# Pairing a minibinder with a strand of ribosomal protein uL6

A phenylalanine projects from a β-strand at the center of this site, offering a partner both an aromatic ring and backbone hydrogen bonds. It belongs to our target, large ribosomal subunit protein uL6 from Cytophaga hutchinsonii.

Target sequence: MSRIGKLPVTLPEKVELSVSPSNLVTVKGPKGTLTQQVDVDIKVSVEDGKVVVARPTEQKRHKALHGLYRSLISNMVQGVSQGYKVELELVGVGYKATATNNILELSLGYSHGIFLKLPSEISASALTEKGKNPIVTLECIDKQLIGQVSAKIRSLRKIEPYKGKGVRFKGEVVRRKAGKTASK

Starting minibinder: DEEYYVVEEDDFFFVVYVEEDDEDDDEENHEKRLKRIKKLFKKLEKIAGSSTLYIIFLYKKKQ

Predicted structure:
């Protein structure tokens, strides 16, 4: 008897999901194709345009895997249909970003230059509007990959708490300390 | 033209340190720098492929 999770993943029109005999899940949509190997204990099927992820028992391990794979598949469906976009803001005087193809050049206030070659799966652009902070925009169908790349870019100059300088997600709430340092 | 490689590796990224001659930062020198950087990225992609994040830190050569 399958144990079905609370909310099935709805497949948009033009998104197809298939499962191989080895339990490899393939999700294909307008923006591309993603795959995910699923633990053999977890059954994945498509019923009435919805993806059903079932666990064999109520054991802790099976409940964890069920939640994990349902979440991963949901992310894949959104990725191949809508895609993921991340905007990074460079906060600091003289900070710059230039993107050409998949090469990103950053100036983050260090004495050294920074050049990144992004995974081919990621599209990148950089824009600095007059009087505004530079914005680096990343797009990808793979949520995990774009998350890892954006986290690494943020780590190049982490937001500091006093002046709020560094690399942040656009719209990120940054807790700042008062104008006079609270470090006493 | 001397290059130094210091490899720092994680599951999905590859970091290299490079020194360059201390030259004025004008458009012609910038274009030469980009050409060298692109060549280095191409070499690195042979090591770990196109799905890896590569980072080059470019330092001015000390006196």

All structures and binding changes here are computed predictions, and none is measured experimentally. The binder has 63 residues, so every residue numbered above 100 is the target's.

In the starting model, the binder's third strand pairs with target Gly113, Phe115 and Lys117, while its helix covers Phe115 and Ile103. Each round makes replacements in the parent sequence, meaning the best design so far.

## Round 1: Val15 to Thr and Ile56 to His

Together, these replacements are predicted to be strongly deleterious. Val15, on the second strand, has no stable target contact, whereas Ile56, on the third, pairs its backbone with Phe115. The variant cannot be placed reliably on the target, and this round alone cannot apportion the blame.

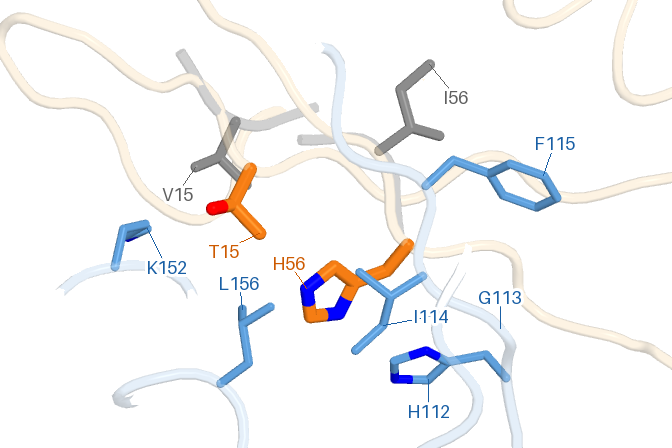
Val15 to Thr and Ile56 to His, with old side chains gray, new ones orange and target residues, including Phe115 and Lys152, blue. In every panel, a dashed line is a polar contact in that particular model; only those that persist from model to model count as bonds in the text.

## Round 2: Val18 to Leu

This second-strand replacement is predicted to be beneficial and enters the parent sequence. Neither side chain contacts the target consistently, although binder Leu53 takes over from Phe12 against Val149. The contacts offer no clear explanation for the gain.

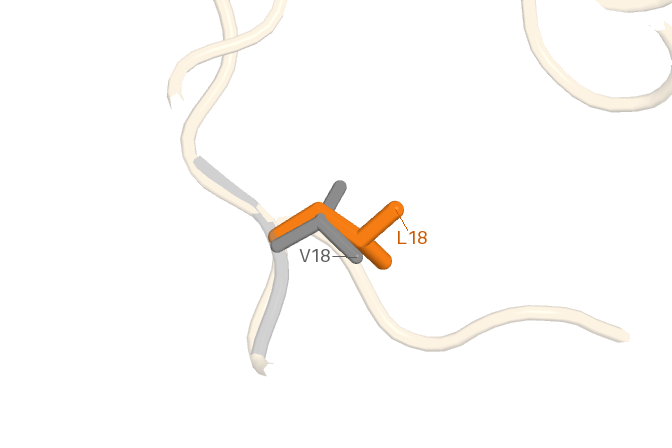
Val18 to Leu, with no target residue near enough to draw.

## Round 3: Ile56 to His

Alone, this replacement is computed to be highly unfavorable. The backbone pairing with Phe115 again gives way to an uncertain placement. Histidine has the same backbone groups, so isoleucine's branched, nonpolar side chain probably matters by supporting the strand or the binder's fold.

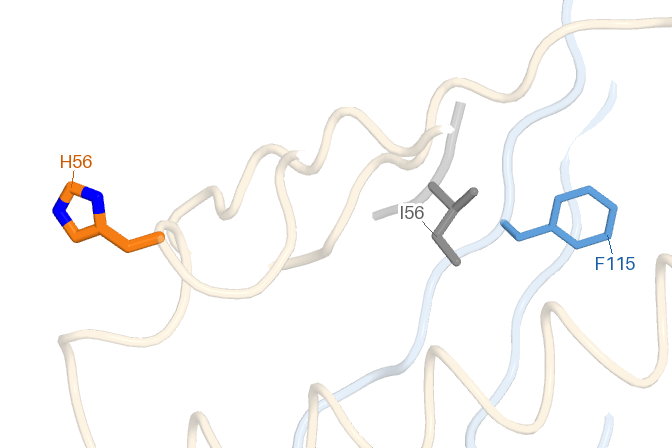
Ile56 to His beside target Phe115, with the variant laid onto the parent's pose.

## Round 4: Phe13 to Ser and Tyr54 to Ile

The pair is predicted to be helpful, and both replacements are carried forward. On the second strand, serine only grazes Lys152, against which Phe13 rests in the parent. On the third, Ile54 keeps the backbone hydrogen bond to Lys117 without tyrosine's packing. Val149 passes from Leu53 back to Phe12. Isoleucine's preference for strands may outweigh the lost packing, but neither replacement is tested alone.

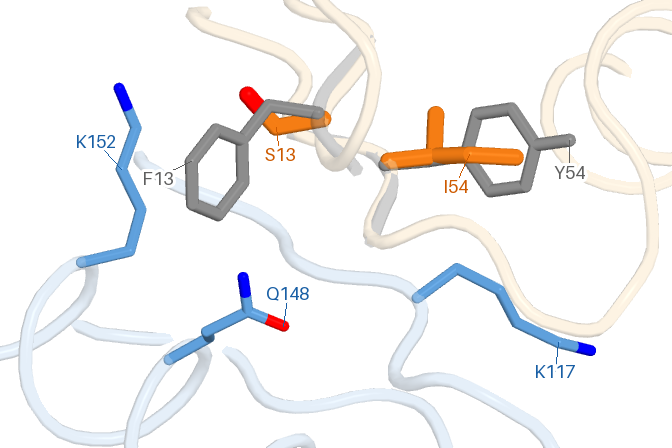
Phe13 to Ser and Tyr54 to Ile, with target Lys117, Gln148 and Lys152.

## Round 5: Ile56 to Asn and Phe57 to Leu

These third-strand replacements are predicted to be very harmful. Asn56 touches Leu116 but loses the backbone bond to Phe115. Where Phe57 lies against His112, Ile114 and Leu156, leucine merely brushes Ile114 and Phe115. Asparagine is a poor strand former and leucine offers less surface than phenylalanine, so either could contribute.

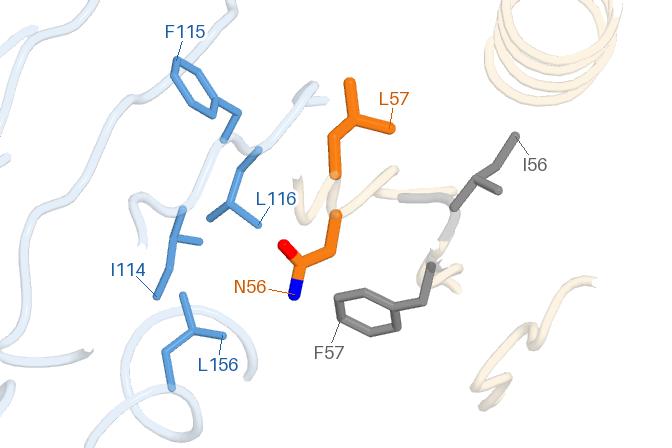
Ile56 to Asn and Phe57 to Leu near target Ile114, Phe115, Leu116 and Leu156, with the old binder laid onto the new pose.

## Round 6: Phe12 to Leu and Ser13 to Phe

This combination is computed to be favorable and becomes the parent sequence. Leu12, in a loop, keeps contact with Leu145 and Gln148 but releases Val149, which Leu53 regains. The restored Phe13 lies against Gln148 and Lys152. A smaller residue beside the ring may fit this target helix better, though the two contributions cannot be separated.

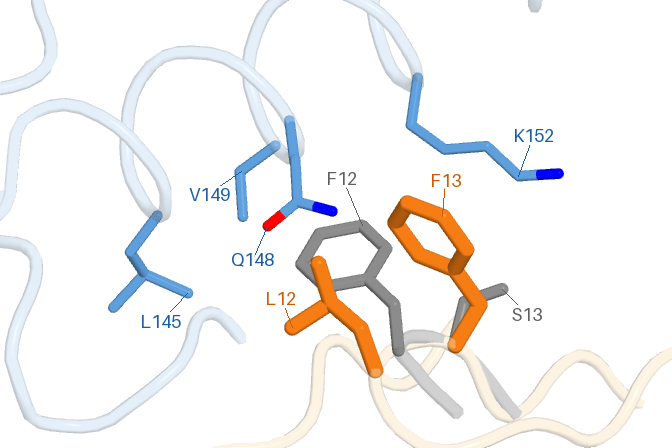
Phe12 to Leu and Ser13 to Phe, with target Leu145, Gln148, Val149 and Lys152.

## Round 7: Leu12 to Val and Leu53 to Trp

The predicted effect is strongly deleterious. Val12 loses the loop's contacts with Leu145 and Gln148. Leu53, on the third strand, nestles among Leu116, Leu118, Pro119, Val149 and Lys152, whereas tryptophan meets only the helical residues Gln148, Val149 and Lys152. Hydrogen bonds from binder Ser50 to Ser120 and Ser51 to Glu121 also vanish, suggesting that the bulky ring displaces the neighboring loop.

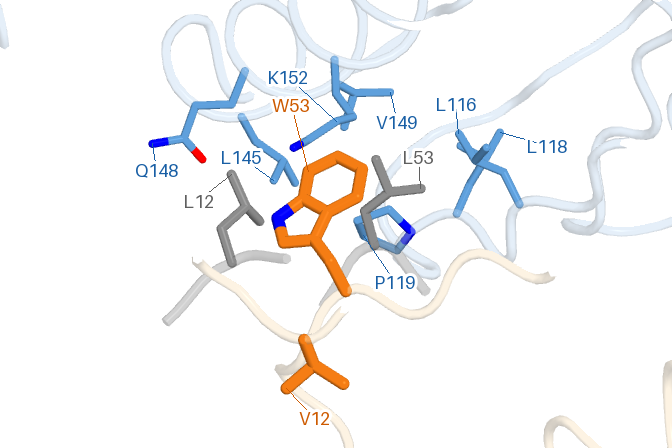
Leu12 to Val and Leu53 to Trp, with target residues including Leu116, Leu118, Leu145 and Val149.

## Round 8: Phe41 to Tyr

Adding a hydroxyl to this helix residue is predicted to be very harmful. Phe41 contacts Ile103, Phe115, Leu116 and Lys117, while tyrosine retains only Ile103 and Lys117. The polar tip probably keeps the ring from settling against the target strand.

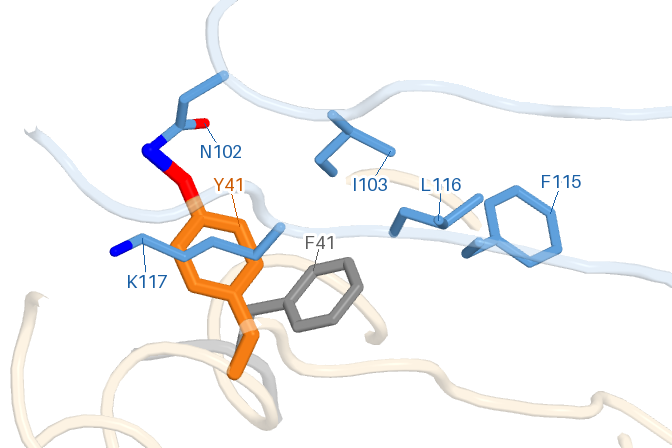
Phe41 to Tyr, with target Ile103, Phe115, Leu116 and Lys117.

## Round 9: Phe57 to Thr

Threonine here is computed to be unfavorable. It keeps His112 but loses Ile114 and Leu156, and binder Leu58 and Tyr59 lose their packing against Gly113 and His112, respectively. Threonine suits strands, so the likelier problem is its short reach across this hydrophobic patch.

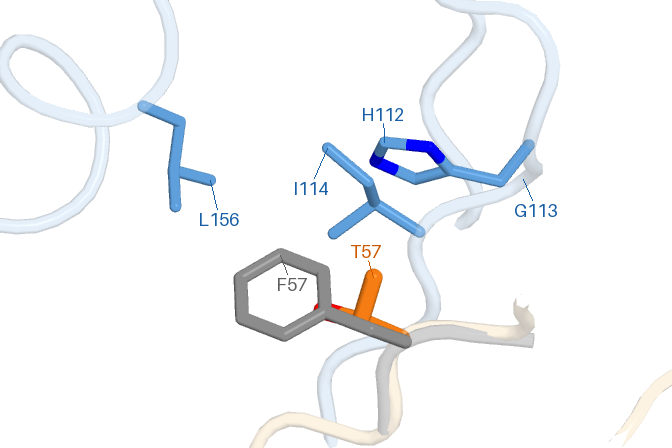
Phe57 to Thr, with target His112, Gly113, Ile114 and Leu156.

## Round 10: Phe41 to Glu

This replacement is predicted to be severely deleterious. Of the ring's partners, only Lys117 remains, and no salt bridge forms with it. Like tyrosine, glutamate brings polarity to a spot that appears to prefer a nonpolar ring.

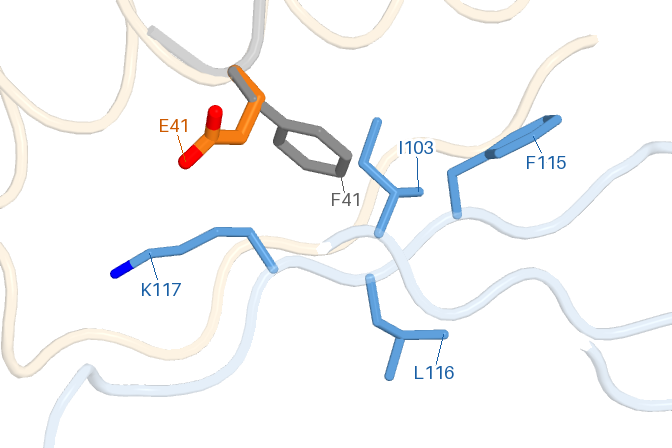
Phe41 to Glu, with target Ile103, Phe115, Leu116 and Lys117.

## Round 11: Glu45 to Ser and Leu53 to Val

Shortening both side chains is predicted to be harmful. Ser45, on the helix, gives up glutamate's salt bridge to Lys117, and Val53 reaches only Leu118 and Pro119. The Ser50 and Ser51 hydrogen bonds disappear, as does Leu34's contact with Phe115. Lost charge pairing and an underfilled pocket are both plausible causes.

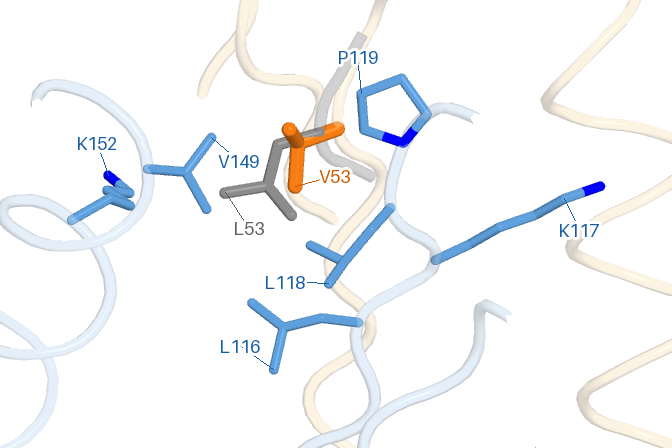
Leu53 to Val, with target residues including Leu116, Leu118, Pro119 and Val149.

## Round 12: Val15 to Tyr and Phe41 to Tyr

The two tyrosines are computed to be highly unfavorable. Tyr15 packs against and hydrogen-bonds to Lys152, which valine scarcely reaches, but binder Glu8 loses its salt bridge to that lysine. Tyr41 bonds to the backbone of Phe115, Leu116 and Lys117, yet again loses packing against Phe115. The new hydrogen bonds do not rescue a design containing Tyr41.

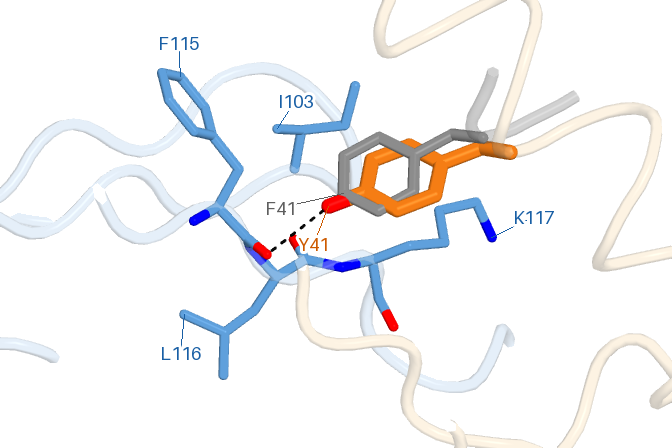
Phe41 to Tyr beside target Ile103, Phe115, Leu116 and Lys117.

## Round 13: Phe13 to Gly and Leu58 to Met

This pair is predicted to be deleterious. Glycine abandons Gln148 and Lys152, while Met58, on the third strand, keeps the Gly113 backbone bond and Phe115 contact but loses packing against Gly113. New hydrogen bonds from binder Ser50 and Thr52 to Lys117 do not compensate. Since serine at position 13 appears in an improved design, glycine's flexibility or the methionine may matter more than the missing ring.

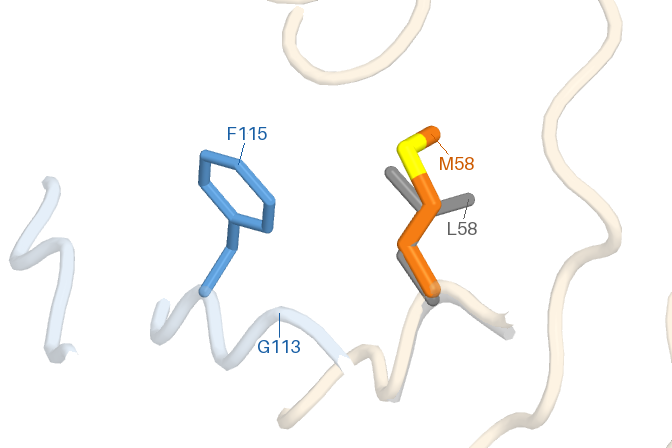
Leu58 to Met, with target Gly113 and Phe115.

## Round 14: Tyr59 to His

Histidine is predicted to be neutral, and the parent sequence stays as it is. Both rings rest against His112 from the end of the third strand, so the smaller one seems sufficient.

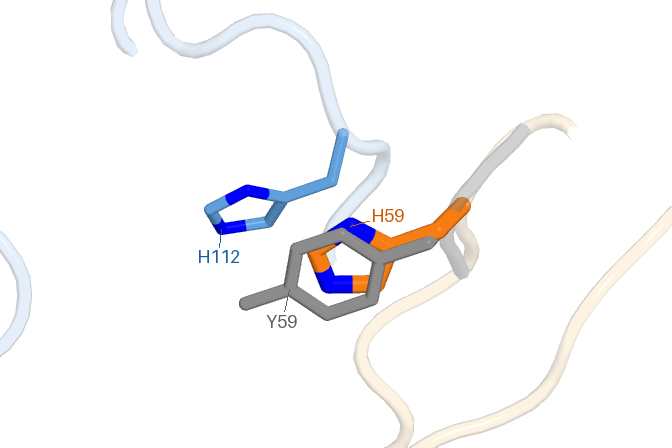
Tyr59 to His beside target His112.

## Round 15: Leu53 to His

The computed effect is strongly unfavorable. Histidine keeps only Pro119 among leucine's partners, and the Ser50 and Ser51 hydrogen bonds are lost again. A polar ring is probably a poor match for this largely nonpolar pocket.

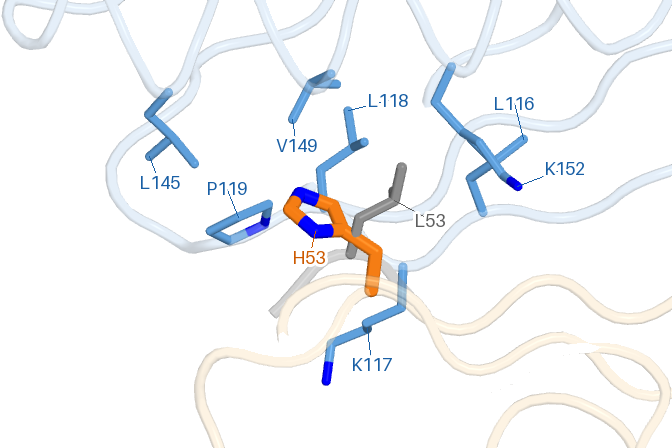
Leu53 to His, with target residues including Leu116, Leu118, Pro119 and Val149.

## Round 16: Tyr59 to Phe

Removing the hydroxyl is predicted to be harmless, but it brings no clear gain and is not kept. Contact with His112 persists, suggesting that the hydroxyl contributes little.

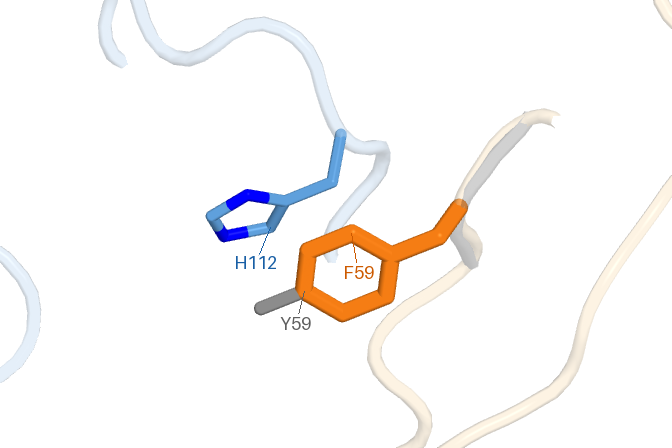
Tyr59 to Phe beside target His112.

## The resulting design

The best design is that of round 6, carrying Phe12 to Leu, Val18 to Leu and Tyr54 to Ile. Its predicted binding is far better than the starting design's, and its interface is modelled with confidence.

Final sequence: DEEYYVVEEDDLFFVVYLEEDDEDDDEENHEKRLKRIKKLFKKLEKIAGSSTLIIIFLYKKKQ

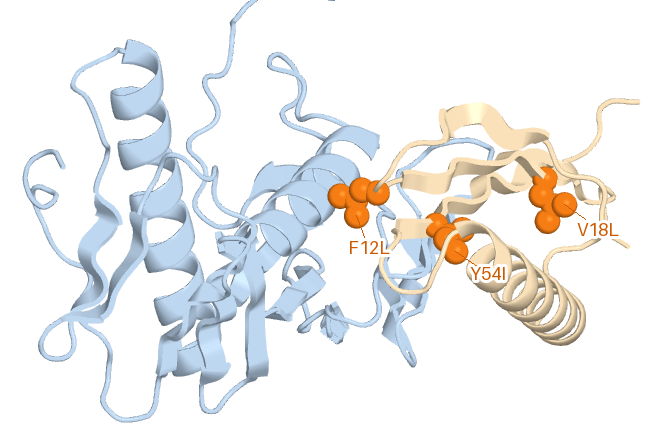
The final complex, with the target pale blue, the binder pale orange and side chains that differ from the start as orange spheres.

## What this target wants from a binder

The predictions favor a strand whose positions 54, 56 and 58 pair with the backbone of target Lys117, Phe115 and Gly113, with isoleucine at 54 and 56 in the best design. They favor leucine at 53 to fill the pocket between target strand and helix, phenylalanine at 57 to reach Ile114 and Leu156, and phenylalanine at 41 against Phe115. Around this core, Leu12 and Phe13 cover the target helix, while Glu8 and Glu45 pair with Lys152 and Lys117. Position 59 accepts each aromatic ring tried.

The predictions disfavor polar side chains at 41, 53 and 56 and smaller ones at 57. Designs with a larger or smaller residue at 53 also fare worse, though each carries a second replacement. Above all, avoid giving up well-fitted nonpolar packing in exchange for extra hydrogen bonds.